An isoleucine on a strand of the target, an NlpC/P60 family protein from bacteria, offers a binder two kinds of contact: a hydrophobic side chain to rest against and a backbone available for hydrogen bonding. The binder here is a nanobody (VHH). All structures and binding effects described below are computed, and none has been measured.

The target sequence: MQAVEGAKVDYKDDFSNVRPGDLLFFGEKKISHVAISLGGKDYIHQSGDVHINSFDPNTQNYNEKNHKKLKAVRRFF

The starting nanobody: QVQLQESGGGLVQAGGSLRLSCAASERNDDIIFSGWFRQGPGKEREFAAAITSSGLITYYADSVKGRFTISRDNDKNTVYLQMNSLKPDDTAVYYCAAGRRGYATRVNYPPSMAYWGQGTQVTVSS

This is the structural model for those sequences.
């Protein structure tokens, strides 16, 4: 539901179009988790506690599980 | 290398206000969030507040929500903590800290911080 609102962001392989505040929607069959972009490949989300992760596999805070589940990026302003 | 310098600490009566500043010595595009931790007498260092580098997202410890406001001025490379309705339990050394891209994992976790200030004392008298 939330993944269909806002403007679609074509994040490409390098995430160059992703801006701070864009919403990231994760899931398999349906959306199960939402994060907020910090711009580019960096994001922040609530998972028990507030966590910061990256889509860059060369970083200490890379999360492969989330990366594989990324389904949509949306911009509301 | 970026250096963080806190200012604005001091002695204030309960119910009063103080504004802390944390000036960074230079712009650092690898900083993804900044924040404040505090350490009271005989206590461990604890999280108070954090703000992302864009300024769009803020987080607060439950103990300060509604009383403290974190903000930033990116043109001045400065982060602020406005502290209102101060209580004696707010007495602490307040530390500015910042997390680095690719390394930091949590905003409220001291080992996640790449940069620390030297601290500024806040004392709230009854």
């Amino acid at each position: 539901m939330q993944a269909v609102e806002g403007a679609k962001v074509d994040y490409k392989d390098d995430f160059s179009n992703v801006r701070p505040g864009d919403l990231l929607f994760f899931g398999e069959k349906k959306i199960s988790h939402v994060a907020i972009s910090l711009g580019g490949k960096d994001y922040i989300h609530q998972s028990g506690d507030v966590h910061i992760n990256s889509f860059d596999p060369n970083t200490q805070n890379y999360n492969e599980k989330n990366h594989k589940k990324l389904k949509a990026v949306r911009r509301f302003f | 290398q970026v250096q963080l310098q806190e200012s604005g600490g001091g002695l204030v009566q309960a119910g009063g206000s103080l504004r802390l500043s944390c000036a960074a010595s230079e712009r650092n595009d690898d900083i993804i969030f900044s924040g404040w931790f505090r350490q009271g007498p005989g206590k461990e260092r604890e999280f108070a507040a954090a703000i992302t580098s864009s300024g769009l997202i803020t987080y607060y410890a439950d103990s300060v929500k509604g009383r403290f406001t974190i903000s930033r001025d990116n043109d001045k490379n400065t982060v602020y903590l406005q502290m209102n309705s101060l209580k004696p339990d707010d007495t602490a050394v307040y530390y500015c800290a910042a997390g680095r891209r690719g390394y930091a994992t949590r905003v409220n976790y001291p080992p996640s911080m790449a940069y620390w200030g030297q601290g500024t004392q806040v004392t709230v008298s009854s």

Numbering runs sequentially along each chain, not by an antibody convention. That isoleucine is the target's Ile52, and the nanobody's CDR1 rests on it. CDR2 covers the target's Pro20, Ile36, Leu38, Ile44 and Val50, while CDR3 follows the stretch from Asp49 to Ile52 and reaches Asp42 and the loop carrying Gln60 and Asn61. Substitutions always refer to the nanobody. Each design is made from, and compared with, the working design, meaning the best one so far.

The first design is I32M/I57S. Ile32 in CDR1 lies against the target's Leu38 and Ile52, and Ile57 in CDR2 against its Ile36. The modelled interaction gets weaker. Met32 keeps the old contacts and adds Asp42, but Ser57 only grazes Ile36. The nanobody's Ser54 and Leu56 also leave Pro20, and its Gly102 loses a backbone hydrogen bond to Gln60. The fit seems to loosen widely, though neither substitution can be singled out.

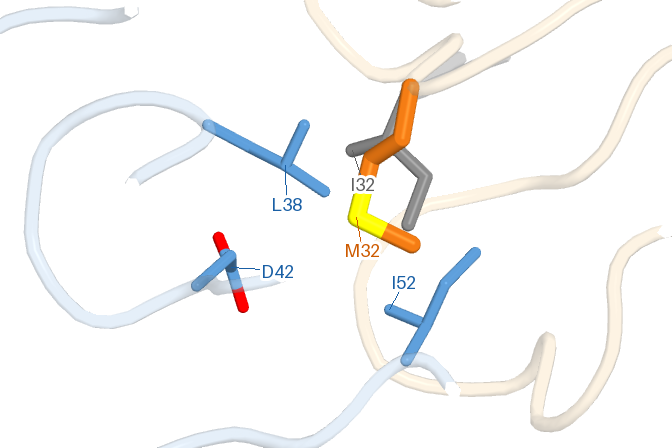
I32M beside the target's Leu38, Asp42 and Ile52, with the old side chain gray, the new one orange and target residues blue. The close-ups each come from a single predicted structure, whose polar contacts are dashed; the text goes by what most predictions agree on, which may be fewer bonds.

I57L/G102L changes the isoleucine on Ile36 and the CDR3 glycine whose backbone bonds to those of the target's Gln60 and Asn61. Predicted binding is greatly reduced. No reliable bound arrangement emerges, so there are no new contacts to inspect. Leucine for isoleucine is chemically mild, which makes the bulk added at 102 the more likely cause.

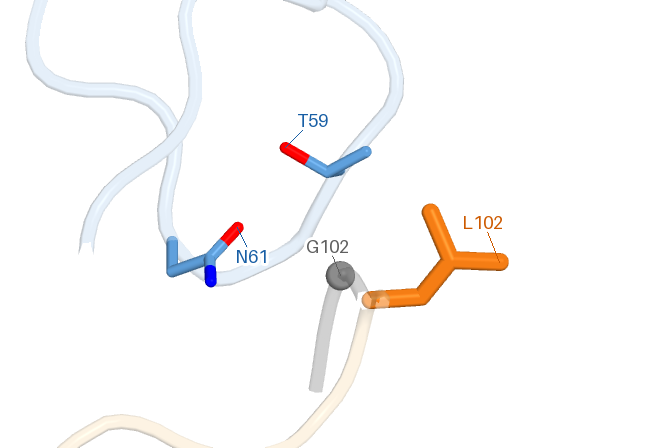
G102L with the target's Thr59 and Asn61.

V107I lengthens a CDR3 side chain that sits on the target's Val50. The predicted effect is positive, and this becomes the working design. Ile107 rests on the same valine. Its extra carbon probably fills the hydrophobic surface a little better, while its branched shape, like valine's, suits an extended backbone.

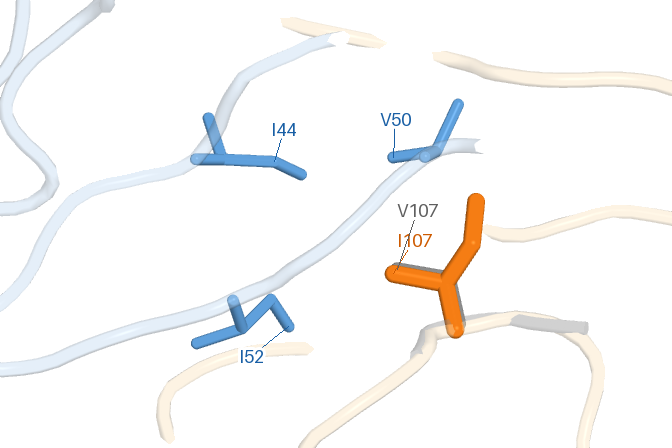
V107I among the target's Ile44, Val50 and Ile52.

In L56V/I57K, the residues replaced are CDR2 neighbors that cover the target's Pro20 and Ile36, respectively. The pair is predicted to impair binding. Val56 now meets Gly21 instead of Pro20, Lys57 still lies on Ile36, and the nanobody's Gly102 loses its bond to Asn61. A shorter side chain at 56 or a charge beside a hydrophobic patch could each be responsible.

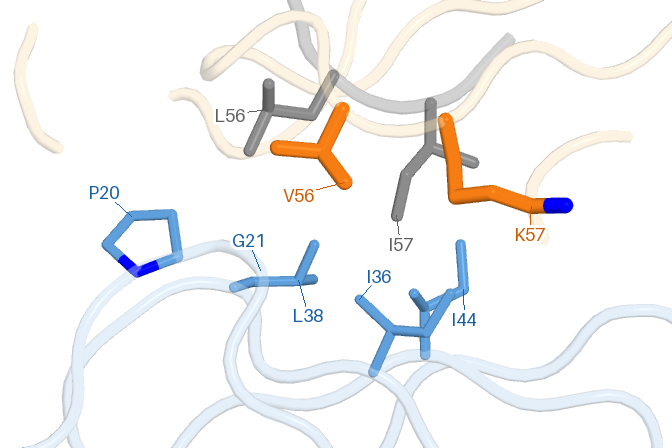
L56V/I57K with the target's Pro20, Gly21, Ile36, Leu38 and Ile44.

G102T places a small, branched side chain on the glycine that bonds to the target's Gln60 and Asn61. This design badly underperforms in silico. Thr102 loses those backbone bonds and merely brushes Gln60. Gains elsewhere, with Ile32 reaching Asp42 and Ile107 bonding to the backbone of Val50, do not compensate. Glycine can adopt backbone angles and enter tight spaces that other residues cannot, and either ability may matter here.

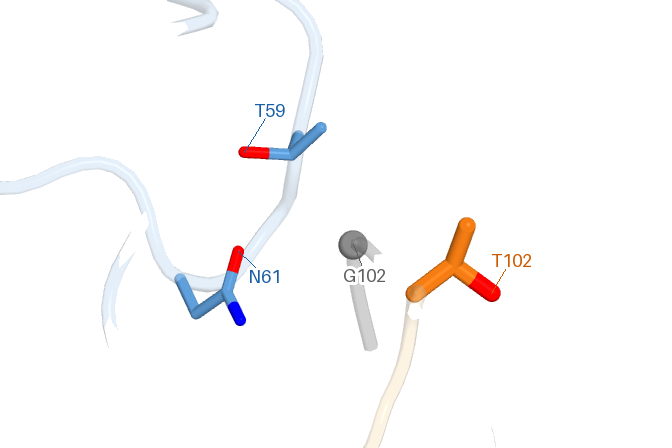
G102T near the target's Thr59 and Asn61.

G102S/R106Q combines serine at that same glycine with a replacement for Arg106, which in the working design only skims the target's Asp49, Val50 and His51. Predicted binding is reduced. Gln106 settles against His51, while Ser102 touches Thr59 and no longer bonds to Gln60 or Asn61. The lost bonds are a plausible cause, although the glutamine's share is unknown.

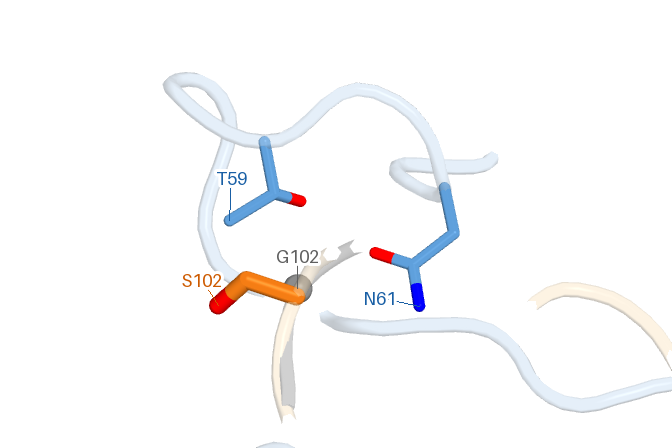
G102S alongside the target's Thr59 and Asn61.

R101S replaces the CDR3 arginine that lies against the target's Asp42 and forms a salt bridge with it. Predicted binding is essentially unchanged, so Arg101 stays. Ser101 makes a hydrogen bond to Asp42, while the bonds from the nanobody's Gly102 to Asn61 and Asn108 to Asp49 disappear. Salt bridges near a protein surface compete with water and often contribute little, which may be why a neutral partner suffices.

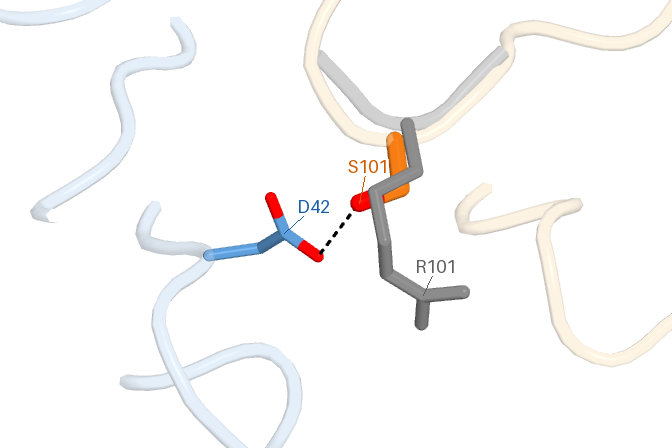
R101S and the target's Asp42.

I32V shortens the CDR1 residue resting on the target's Leu38 and Ile52. The modelled interaction holds about steady, and the valine is not adopted. Val32 contacts Asp42 in place of its former partners, suggesting that those hydrophobic contacts contribute only modestly.

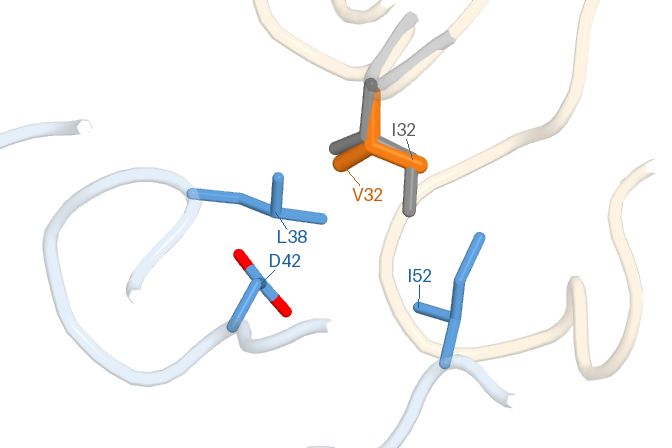
I32V with the target's Leu38, Asp42 and Ile52.

Y59L removes the CDR2 aromatic ring that spans the target's Ile44 and Val50. The predicted effect is neutral, and the working design keeps its tyrosine. Leu59 hardly reaches Val50, and the nanobody's Asn108 loses its bond to Asp49. Neither the ring's contacts nor that bond appears essential.

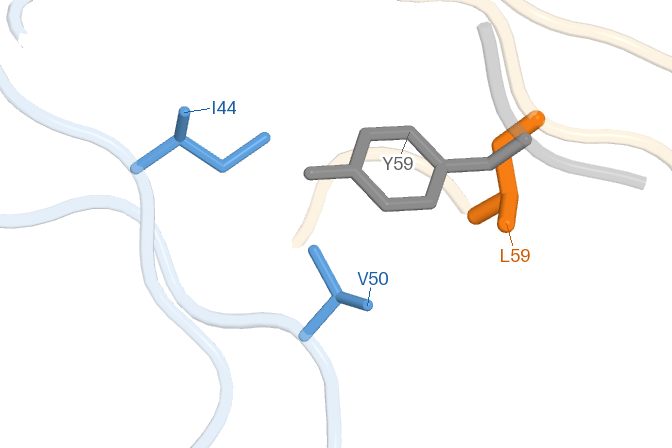
Y59L facing the target's Ile44 and Val50.

I57S, now on its own, puts a small polar residue where isoleucine meets the target's Ile36. It performs about the same in silico and is set aside. Ser57 makes only glancing contact with Ile36; elsewhere, Ile107 gains a backbone bond to Val50 and Ile32 leaves Ile52. This tolerance hints that the weaker prediction for I32M/I57S came from the methionine or the combination, though that design also lacked Ile107.

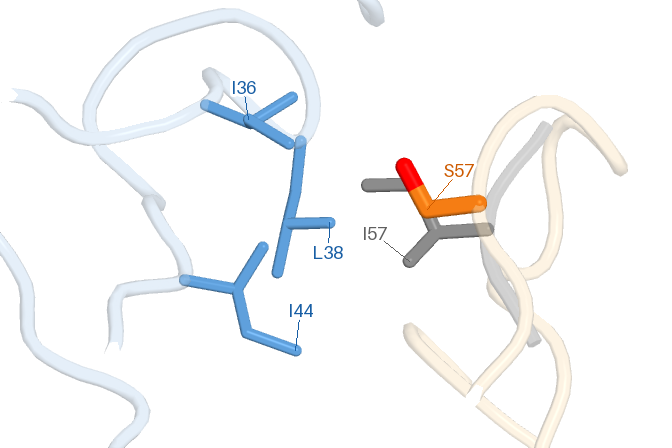
I57S with the target's Ile36, Leu38 and Ile44.

Y103F takes the hydroxyl off the CDR3 tyrosine lying against the target's Gln60. Predicted binding shows no real change, and Tyr103 is retained. Phe103 makes the same contact, so the hydroxyl probably does little work.

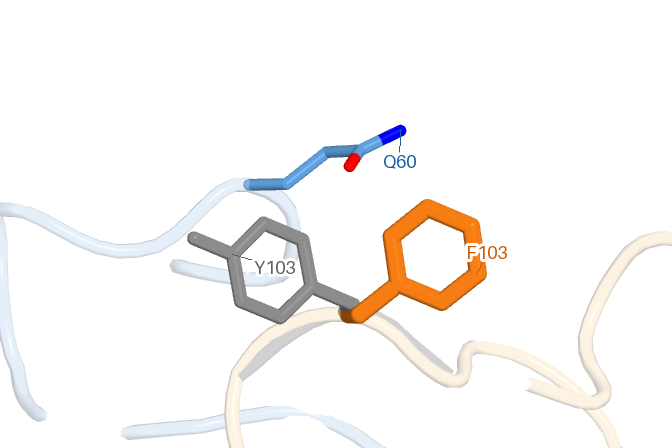
Y103F next to the target's Gln60.

T105V alters a CDR3 residue whose main chain is hydrogen-bonded to that of the target's Ile52. The modelled interaction is about as strong as before, leaving the working design as it is. Val105 preserves the bond. This makes chemical sense, since the bond uses no side-chain atoms and valine has nearly the shape of threonine.

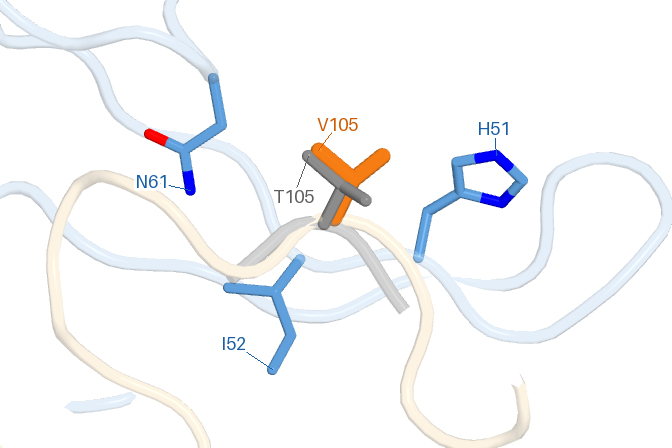
T105V with the target's His51, Ile52 and Asn61.

L56V/Y59R changes the leucine on the target's Pro20 and the tyrosine on its Ile44 and Val50. The predicted effect is negative. Val56 stays on Pro20 this time, but Arg59 scarcely meets Val50, and Asn108 loses its bond to Asp49. Y59L gave up similar contacts at no apparent cost, so suspicion falls on the new charge or on Val56. Both designs containing Val56 underperform in silico, but it is never tested alone.

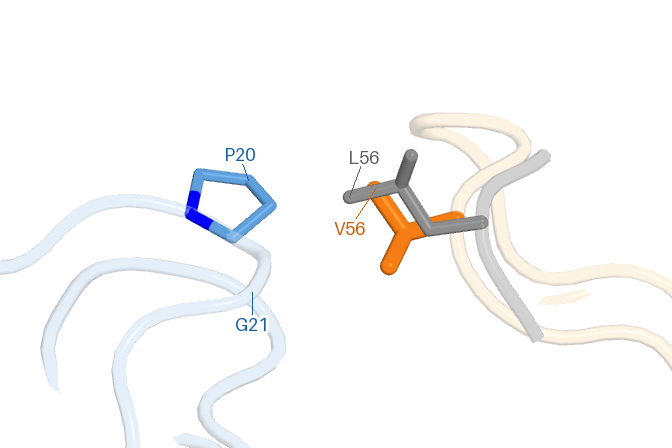
L56V near the target's Pro20 and Gly21.

Y103T/A104I replaces adjacent CDR3 residues: the tyrosine on the target's Gln60 and an alanine whose backbone bonds to Asn61. The pair is predicted to improve binding and is carried into the working design. Thr103 still touches Gln60, and Ile104 keeps the bond to Asn61 while reaching the target's Ile52. Nearby, Thr105 comes against Asn61 and Ile107 bonds to the backbone of Val50. Ile32 trades Ile52 for Asp42, and Asn108 loses its bond to Asp49. Extra hydrophobic cover from Ile104 is an attractive explanation, but the two substitutions are not separated.

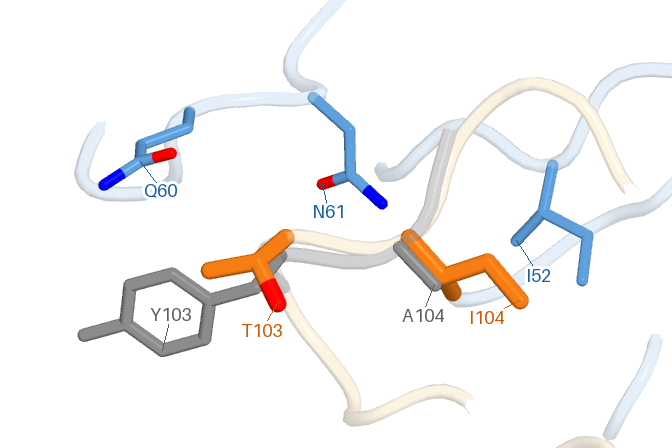
Y103T/A104I with the target's Ile52, Gln60 and Asn61.

T52E/I107E introduces two glutamates. The nanobody's Thr52, in CDR2, rests on the target's Leu38, while Ile107 now lies on Val50 and Ile52 and bonds to the Val50 backbone. The modelled interaction gets much weaker. The complex cannot be placed with confidence, so any explanation is tentative. Both charges would face hydrophobic side chains, where shedding water is costly, and the target's Asp42 and Asp49 might repel them as well.

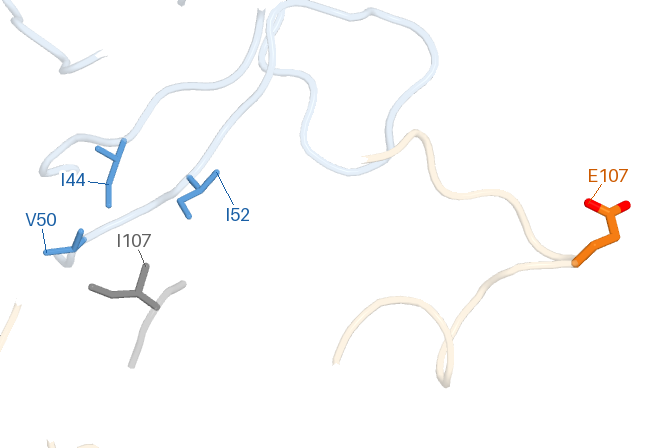
I107E laid onto the earlier design's pose, with the target's Ile44, Val50 and Ile52.

G102S is next tried alone, at the glycine that still bonds to the backbones of the target's Gln60 and Asn61. Predicted binding is sharply reduced. Ser102 keeps the bond to Gln60 but not to Asn61, which instead bonds to the backbone of the nanobody's Arg101. Thr105 also comes away from Asn61, and Ser54 from Pro20. Taken with the threonine and leucine designs, this suggests that even a small side chain disturbs the way CDR3 meets the target's loop.

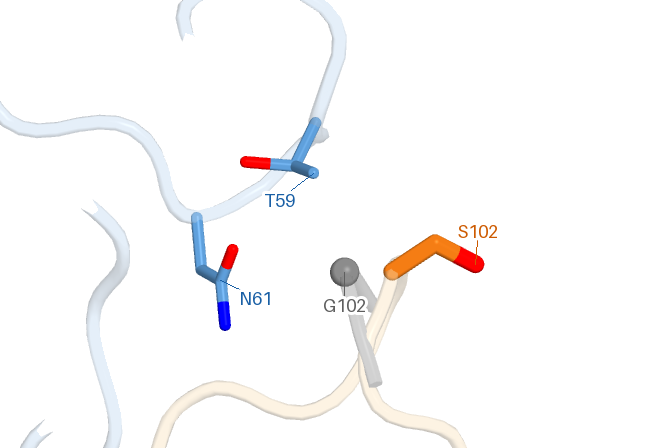
G102S with the target's Thr59 and Asn61.

F33I exchanges the CDR1 ring that rests on the target's Ile52 for a branched aliphatic side chain. It outperforms the working design in silico and is kept. Ile33 touches the same residue, so the contacts alone do not explain the gain. A smaller side chain may fit more comfortably now that Ile104 and Ile107 also gather around Ile52.

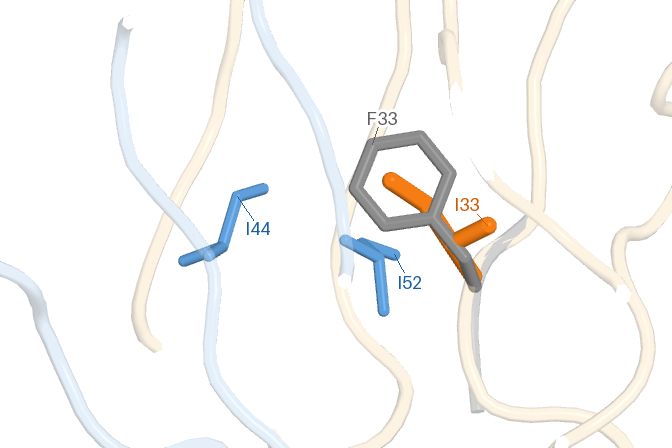
F33I beside the target's Ile44 and Ile52.

The best design overall therefore carries F33I/Y103T/A104I/V107I. Its predicted binding is greatly improved over the start, and its interface is modelled with confidence.

The final nanobody: QVQLQESGGGLVQAGGSLRLSCAASERNDDIIISGWFRQGPGKEREFAAAITSSGLITYYADSVKGRFTISRDNDKNTVYLQMNSLKPDDTAVYYCAAGRRGTITRINYPPSMAYWGQGTQVTVSS

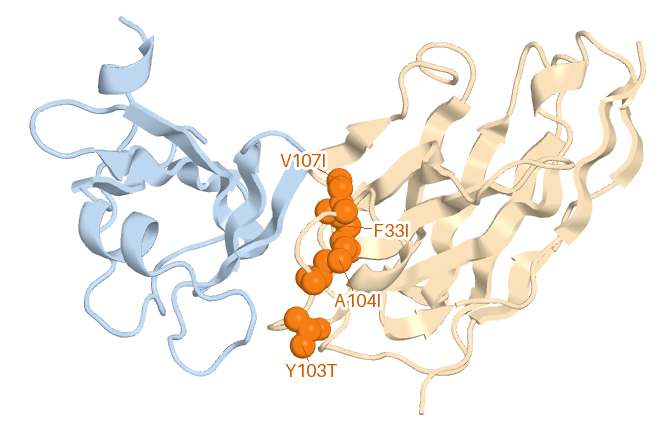
The whole final complex, with the target pale blue, the nanobody pale orange and the side chains that differ from the start as orange spheres.

For this target, the predictions favor a binder that covers Val50 and Ile52 with branched hydrophobic side chains while hydrogen-bonding to the backbone beneath them. In the nanobody, that means isoleucine at 33 and 107, and at 104 in combination with Thr103. Position 105 works through its main chain and accepts threonine or valine. The clearest preference is for glycine at 102, where the backbone pairs with the target's Gln60 and Asn61.

The surrounding contacts appear more forgiving. Taken one at a time, the nanobody's position 32 accepts valine, 57 serine and 59 leucine, while 101 can meet the target's Asp42 with arginine or serine, all without a predicted gain. The predictions argue most firmly against adding a side chain at 102. Less certainly, because the evidence comes from paired substitutions, they also discourage methionine at 32, shortening Leu56 over the target's Pro20, and placing charges against its hydrophobic Ile36, Leu38, Ile44 and Val50.